Student: What is the target, and where does the binder sit?

Tutor: It is a DUF7793 domain-containing protein from Saprospira, possibly just one domain. The binder, a nanobody, is modelled against a largely hydrophobic helical face and neighbouring strands and loops. All structures and binding effects here are predicted, not measured.

Student: The target sequence is: MEKQLPWGKMYLQNGVFICDIAKGAHIDVAEMDIWADTAAEFSAGQPFTFVVNLSDMKSVSKEARRLKVYDDERLHIIAGAIQIKSVLSKMLANFFLQMNKIPSPIKIFNEREKALAWLANLEKDYKN

The starting nanobody, numbered sequentially, is: EVQLVESGGGLVQAGGSLRLSCVASGITVSTNLLAWYRQPPGNERDWVATIWNDDTGYADSVKGRFTVSRDNAKNTLYLQMNSLEPEDTATYYCWDFSSDIWGQGTLVTVSS

This is the structural model for those sequences.
């Protein structure tokens, strides 16, 4: 399963829902809504883990930063990993403040393999 | 369970220096994304600096004057503040991303 858009690519990898944000992308509420619709489609109503790679993102709007898509009744999030290269901006700092309002575990990584390993552990604990 | 305790604030003259400490328990400073924020009197809390792994980021207003660092053995986050200006007067808070826990704050007053 895969969806390619001008602002990013979304796919499943070993049951993990992955979103790679395109270089220079501007993320607004519309992009967040497509992410939620795609997550609902690809998870088929089952609990899931996700990765969002923000490494090359240009910006995220103030309204999108409120992360209202995580209140979507169709989504049963176990945990999410946020992939970034560095922590160099006020925009990212303020975005991270909003991410912590999400009730599911969210953690930040600079390497995909570490993110996937962490998510696998959380998925295992979820079953128990 | 998670606690962050700031210290090191006080009254200092412009041009002076202070080092703030944030002692953490219930988290591991070496692996977590940690940040300093400040709240000037009558204003909103504003970002100062972030440290994660070996990477740091600073607000433009403090670049070159402030340095964030950590001591993993003491599980402590530091903010070294040099060339202080009256505009740096604020309550300074440390914050941990993974737990969303704030410290109680430590007041820095810079007199002209």
């Amino acid at each position: 399963m895969e969806k390619q858009l001008p602002w990013g690519k979304m796919y499943l990898q070993n049951g993990v829902f992955i979103c790679d944000i395109a270089k220079g992308a501007h993320i607004d509420v519309a992009e967040m809504d497509i992410w939620a619709d795609t997550a609902a489609e690809f998870s088929a109503g089952q609990p899931f883990t996700f990765v969002v790679n923000l490494s090359d993102m240009k910006s995220v709007s103030k309204e999108a930063r409120r992360l209202k898509v995580y209140d979507d009744e169709r989504l049963h999030i176990i945990a999410g990993a946020i992939q970034i290269k560095s922590v160099l901006s006020k925009m990212l700092a303020n975005f991270f403040l909003q991410m912590n309002k999400i009730p599911s575990p969210i953690k930040i990584f600079n390497e995909r393999e570490k993110a996937l390993a962490w998510l696998a552990n959380l998925e295992k604990d979820y079953k128990n | 369970e998670v606690q962050l305790v700031e210290s090191g604030g006080g009254l200092v003259q412009a041009g002076g220096s202070l080092r703030l400490s944030c002692v953490a328990s219930g988290i591991t400073v070496s692996t977590n994304l940690l940040a300093w924020y400040r709240q000037p009197p009558g204003n909103e809390r504003d970002w100062v600096a972030t440290i994660w792994n070996d990477d740091t980021g600073y607000a433009d207003s403090v670049k070159g004057r402030f340095t964030v660092s950590r001591d993993n053995a003491k599980n402590t986050l530091y903010l070294q503040m040099n060339s202080l200006e009256p505009e740096d007067t604020a309550t300074y808070y440390c914050w941990d991303f993974s737990s969303d826990i704030w410290g109680q704050g430590t007041l820095v007053t810079v007199s002209s």

Is the nanobody's Leu33Val, Asp100Glu variant a predicted improvement?

Tutor: No, a large step backward, with no reliable pose. Leu33 in CDR1 originally rests on target Phe96 and Ile108, and Asp100 in CDR3 on target Asn100. Valine shortens one side chain and glutamate lengthens the other; either could be responsible.

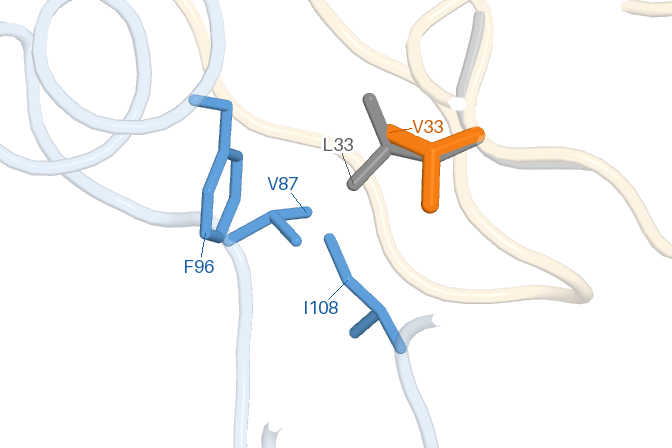
Leu33Val overlaid on the earlier pose near target Val87, Phe96 and Ile108, with the old side chain gray, the new orange and target residues blue. Dashes in these pictures mark polar contacts in a single prediction; the discussion ignores those that don't recur across predictions.

Student: Is predicted binding preserved with Asn53Gln in CDR2?

Tutor: Yes, essentially preserved. Asparagine grazes target Asn110, while the longer glutamine hydrogen-bonds to it, but binder Phe97 loses target Lys107. With no net benefit, the starting design stays.

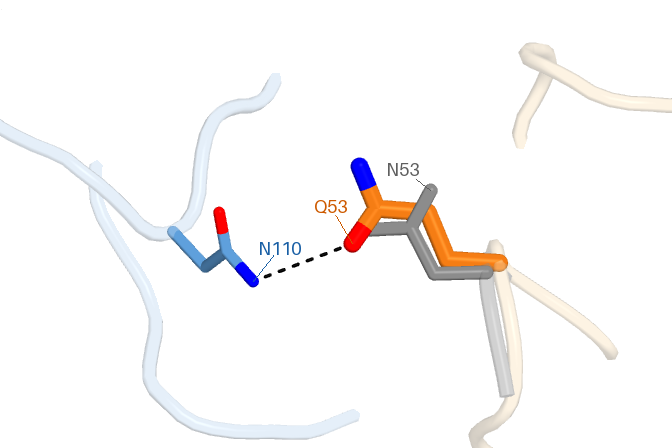
Asn53Gln beside target Asn110.

Student: Which direction does modelled binding move with Asp55Met in CDR2?

Tutor: Upward, making this the running best. Both side chains lie against target Ser86, and binder Phe97 again loses target Lys107, so the contacts don't explain the gain. Perhaps an uncharged side chain suits this partly hydrophobic loop.

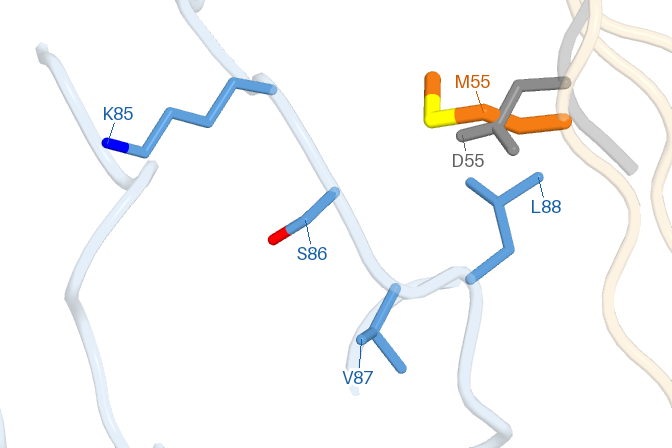
Asp55Met near target Lys85, Ser86, Val87 and Leu88.

Student: With Met55 carried forward, would Thr50Ser plus Asn53Ser in CDR2 be a gain or a loss?

Tutor: A predicted loss. Position 50 still meets target Leu88 and position 53 still brushes target Asn110, but framework Tyr37 loses a hydrogen bond to target Asn94. The smaller serines may support the interface less well.

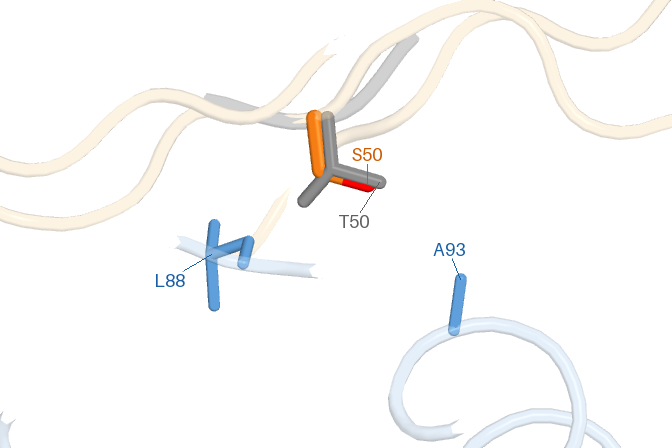
Thr50Ser near target Leu88 and Ala93.

Student: Is Phe97Leu in CDR3 expected to improve on the running best?

Tutor: No, it's a step backward. Phenylalanine packs against target Phe96, Met99, Asn100, Ile106 and Ile108. Leucine keeps Phe96, Met99 and a backbone hydrogen bond to Asn100, but apparently cannot reach the isoleucines. Binder Leu33 picks up target Ile108, while binder Tyr37 loses its hydrogen bonds to target Ala93 and Asn94.

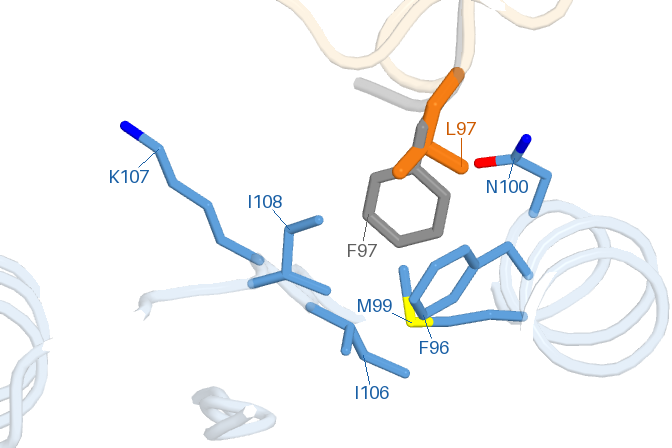
Phe97Leu among target Phe96, Met99, Asn100, Ile106 and Ile108.

Student: Is predicted binding preserved with Thr56Ile plus Phe97Asp?

Tutor: No, it's greatly reduced, with no dependable pose. Thr56 in CDR2 only skims target Leu88. Putting a charge into Phe97's hydrophobic pocket is the likelier cause, though the substitutions aren't separated.

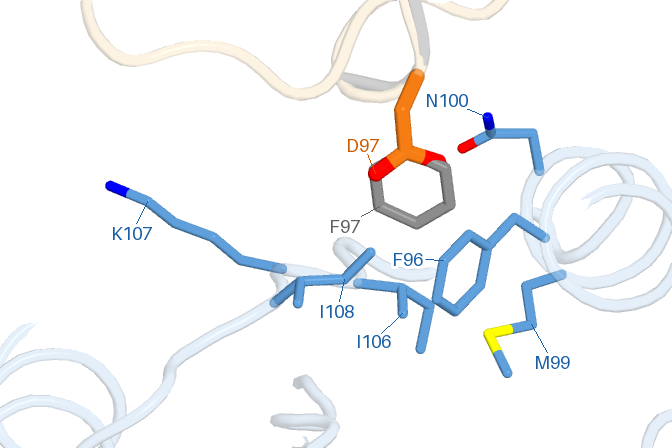
Phe97Asp overlaid on the earlier pose near target Phe96, Met99, Ile106 and Ile108.

Student: Which way does modelled binding move with Phe97Trp?

Tutor: Downward. Tryptophan adds hydrogen bonds to target Asn100 and the Phe96 backbone and reaches target Lys107, but gives up target Met99. The bond from binder Tyr37 to target Asn94 also goes. The larger ring may fit less well despite its new bonds.

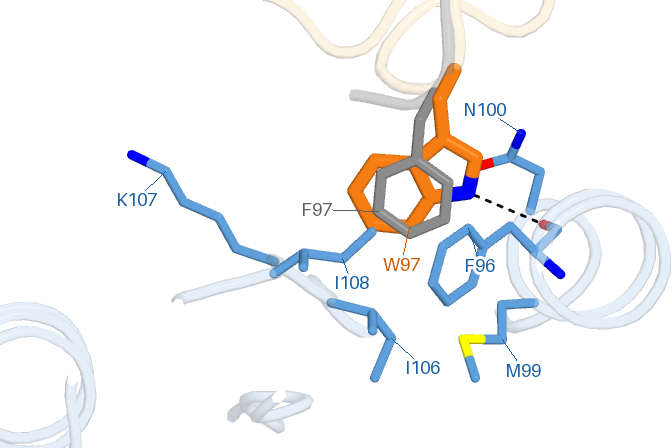
Phe97Trp among target Phe96, Met99, Asn100, Ile106, Lys107 and Ile108.

Student: Would Phe97Val be a gain or a loss?

Tutor: A large predicted loss, leaving the pose uncertain. Valine is hydrophobic but probably too short to bridge the target's helix and strand as phenylalanine does.

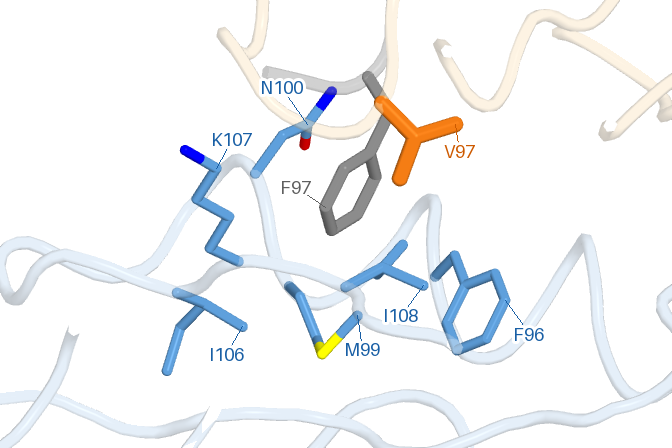
Phe97Val near target Phe96, Met99, Ile106 and Ile108.

Student: Is Trp95Thr in CDR3 a predicted improvement?

Tutor: No, a big step backward, and no convincing pose emerges. Tryptophan covers target Phe96 and Leu97, a hydrophobic surface that small, polar threonine would presumably leave exposed.

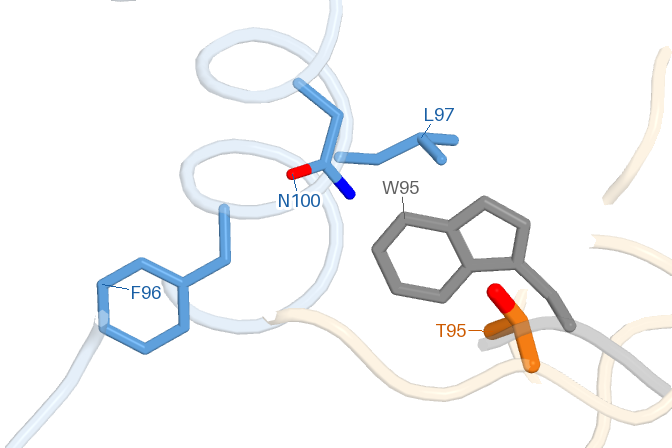
Trp95Thr near target Phe96, Leu97 and Asn100.

Student: Is binding expected to be preserved with Gly57Leu plus Phe97Tyr?

Tutor: No, it falls sharply, without a trustworthy pose. Leucine adds bulk where CDR2's Gly57 brushes target Leu88, and tyrosine brings a hydroxyl into Phe97's hydrophobic pocket. Either could be the problem.

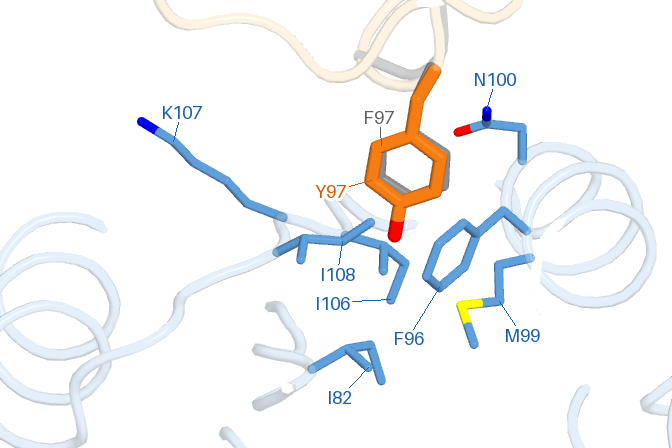
Phe97Tyr overlaid on the earlier pose near target Ile82, Phe96, Met99, Ile106 and Ile108.

Student: Which direction does modelled binding move with Asp100Phe?

Tutor: Steeply downward, with no settled pose. Aspartate sits against target Asn100, and a bulky ring may crowd that polar spot.

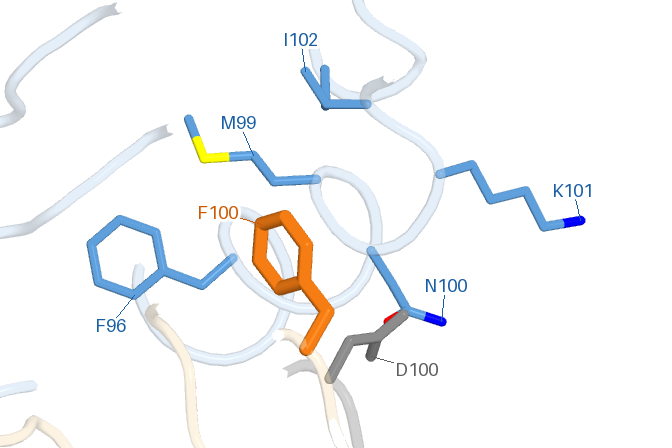
Asp100Phe near target Met99, Asn100, Lys101 and Ile102.

Student: Would Tyr58Arg plus Asp100Gly be a gain or a loss?

Tutor: A large predicted gain, and the new running best. Position 58 in CDR2 only grazes target Leu88, before and after. Glycine scarcely meets target Asn100, and binder Trp95 now packs against that residue. Removing the aspartate may let CDR3 settle closer, but both substitutions also make the nanobody more positive, and neither can be credited alone.

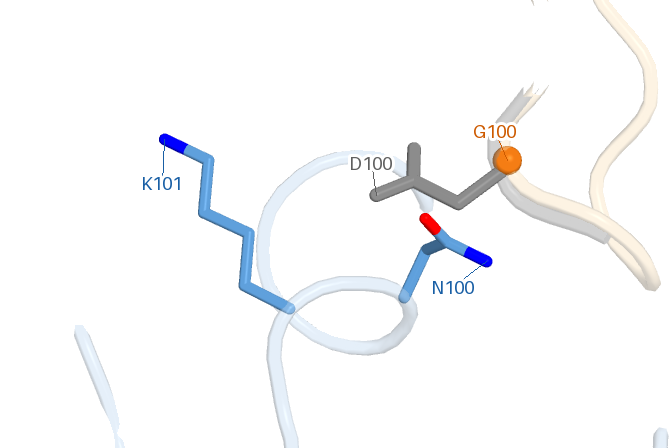
Asp100Gly beside target Asn100 and Lys101.

Student: Keeping Met55, Arg58 and Gly100, is Gly57Ala a predicted improvement?

Tutor: No, it's a step backward. Glycine skims target Val87 and Leu88, whereas alanine presses on Leu88. Even a methyl group may crowd this loop, or the nanobody may need glycine's backbone freedom.

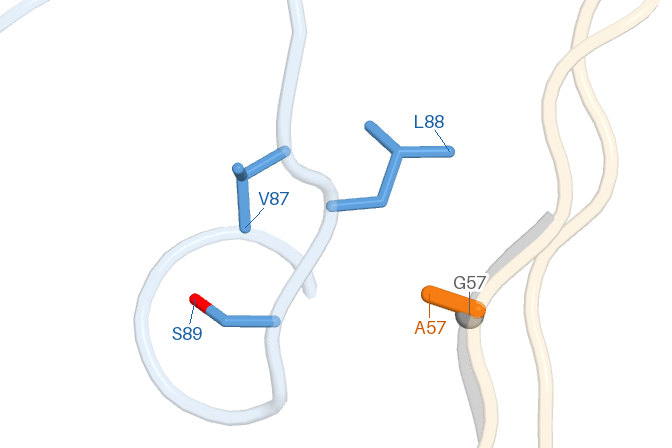
Gly57Ala near target Val87, Leu88 and Ser89.

Student: Is modelled binding preserved with Thr50Tyr plus Asn53Lys?

Tutor: No, it's much reduced, and the pose is unreliable. In the running best, Thr50 lightly touches target Ala93, and Asn53 target Asn110. Tyrosine may be too bulky there, though lysine's length and charge could also matter.

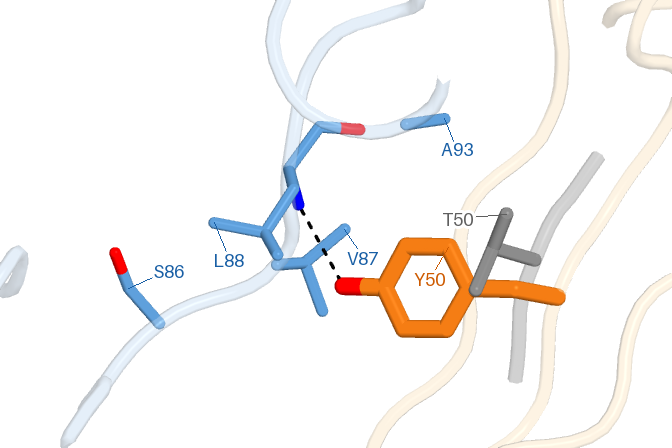
Thr50Tyr near target Ser86, Val87, Leu88 and Ala93.

Student: Which way does predicted binding move with Gly57Trp plus Arg58His?

Tutor: Far downward. Tryptophan lies across target Ser86, Val87 and Leu88 and hydrogen-bonds to the Ser86 backbone. Histidine lacks arginine's light touch on Leu88, and binder Tyr37 loses its bond to target Asn94. Bulk at 57 may shift the nanobody, but losing arginine could contribute too.

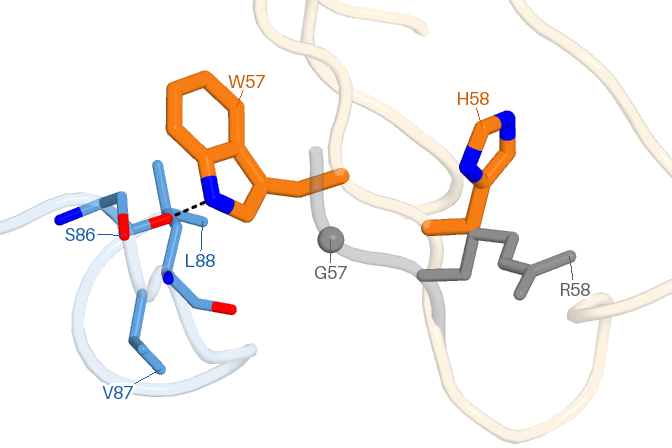
Gly57Trp and Arg58His near target Ser86, Val87 and Leu88.

Student: Would Leu33Tyr plus Gly57Met be a gain or a loss?

Tutor: A large predicted loss, with no credible pose. Leu33 rests on target Phe96, and Gly57 lies by target Val87 and Leu88. Both replacements add bulk, so crowding at either is plausible.

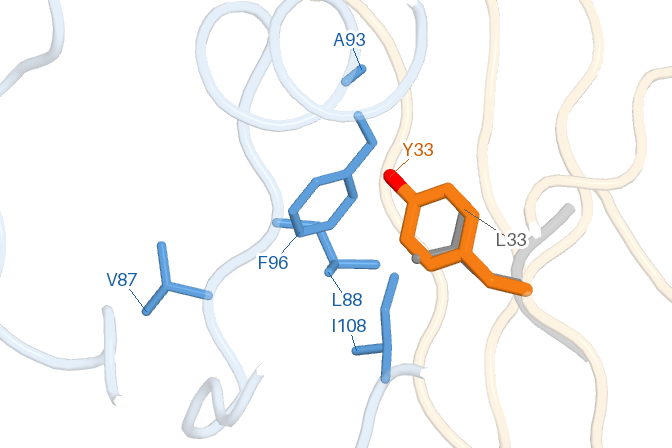
Leu33Tyr near target Val87, Leu88, Ala93, Phe96 and Ile108.

Student: Which design is best overall?

Tutor: The one carrying Asp55Met, Tyr58Arg and Asp100Gly. It is predicted to bind far better than the start, with moderate confidence in its interface.

Its sequence is: EVQLVESGGGLVQAGGSLRLSCVASGITVSTNLLAWYRQPPGNERDWVATIWNDMTGRADSVKGRFTVSRDNAKNTLYLQMNSLEPEDTATYYCWDFSSGIWGQGTLVTVSS

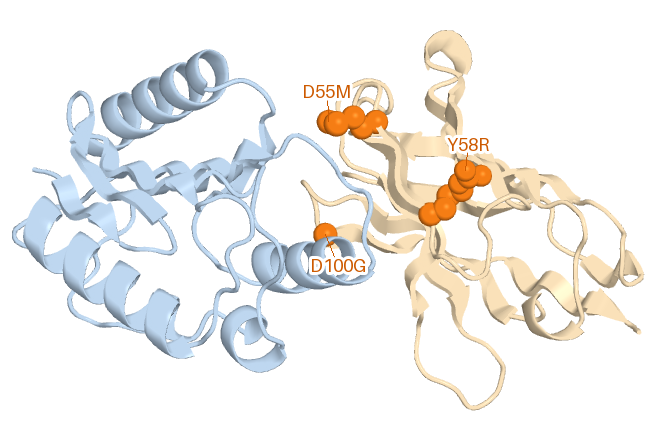
The final complex, with the target pale blue, the nanobody pale orange and side chains that differ from the start as orange spheres.

Student: So what does this target want from a binder?

Tutor: The predictions favor aromatic cover for its hydrophobic face. Binder Trp95 lies over target Phe96 and Leu97, and binder Phe97 spans target Phe96, Met99, Ile106 and Ile108, where leucine, valine and tryptophan all fare worse.

Around them, the design retains Leu33 on target Phe96 and Trp52 on target Ile84, Ile108 and Phe109. In the framework, Tyr37 hydrogen-bonds to target Ala93 and Asn94, Asp46 forms a salt bridge with target Lys90, Trp47 covers target Ser89, Lys90 and Ala93, and Trp102 meets target Leu97. Apart from Leu33, these are never varied, so their value is inferred from contacts.

Elsewhere on the binder, the predictions favor methionine at 55, glycine at 57, and arginine at 58 together with glycine at 100. They argue against shrinking the CDR3 aromatics, adding bulk at 57 or 100, and assuming that an extra hydrogen bond makes a better design.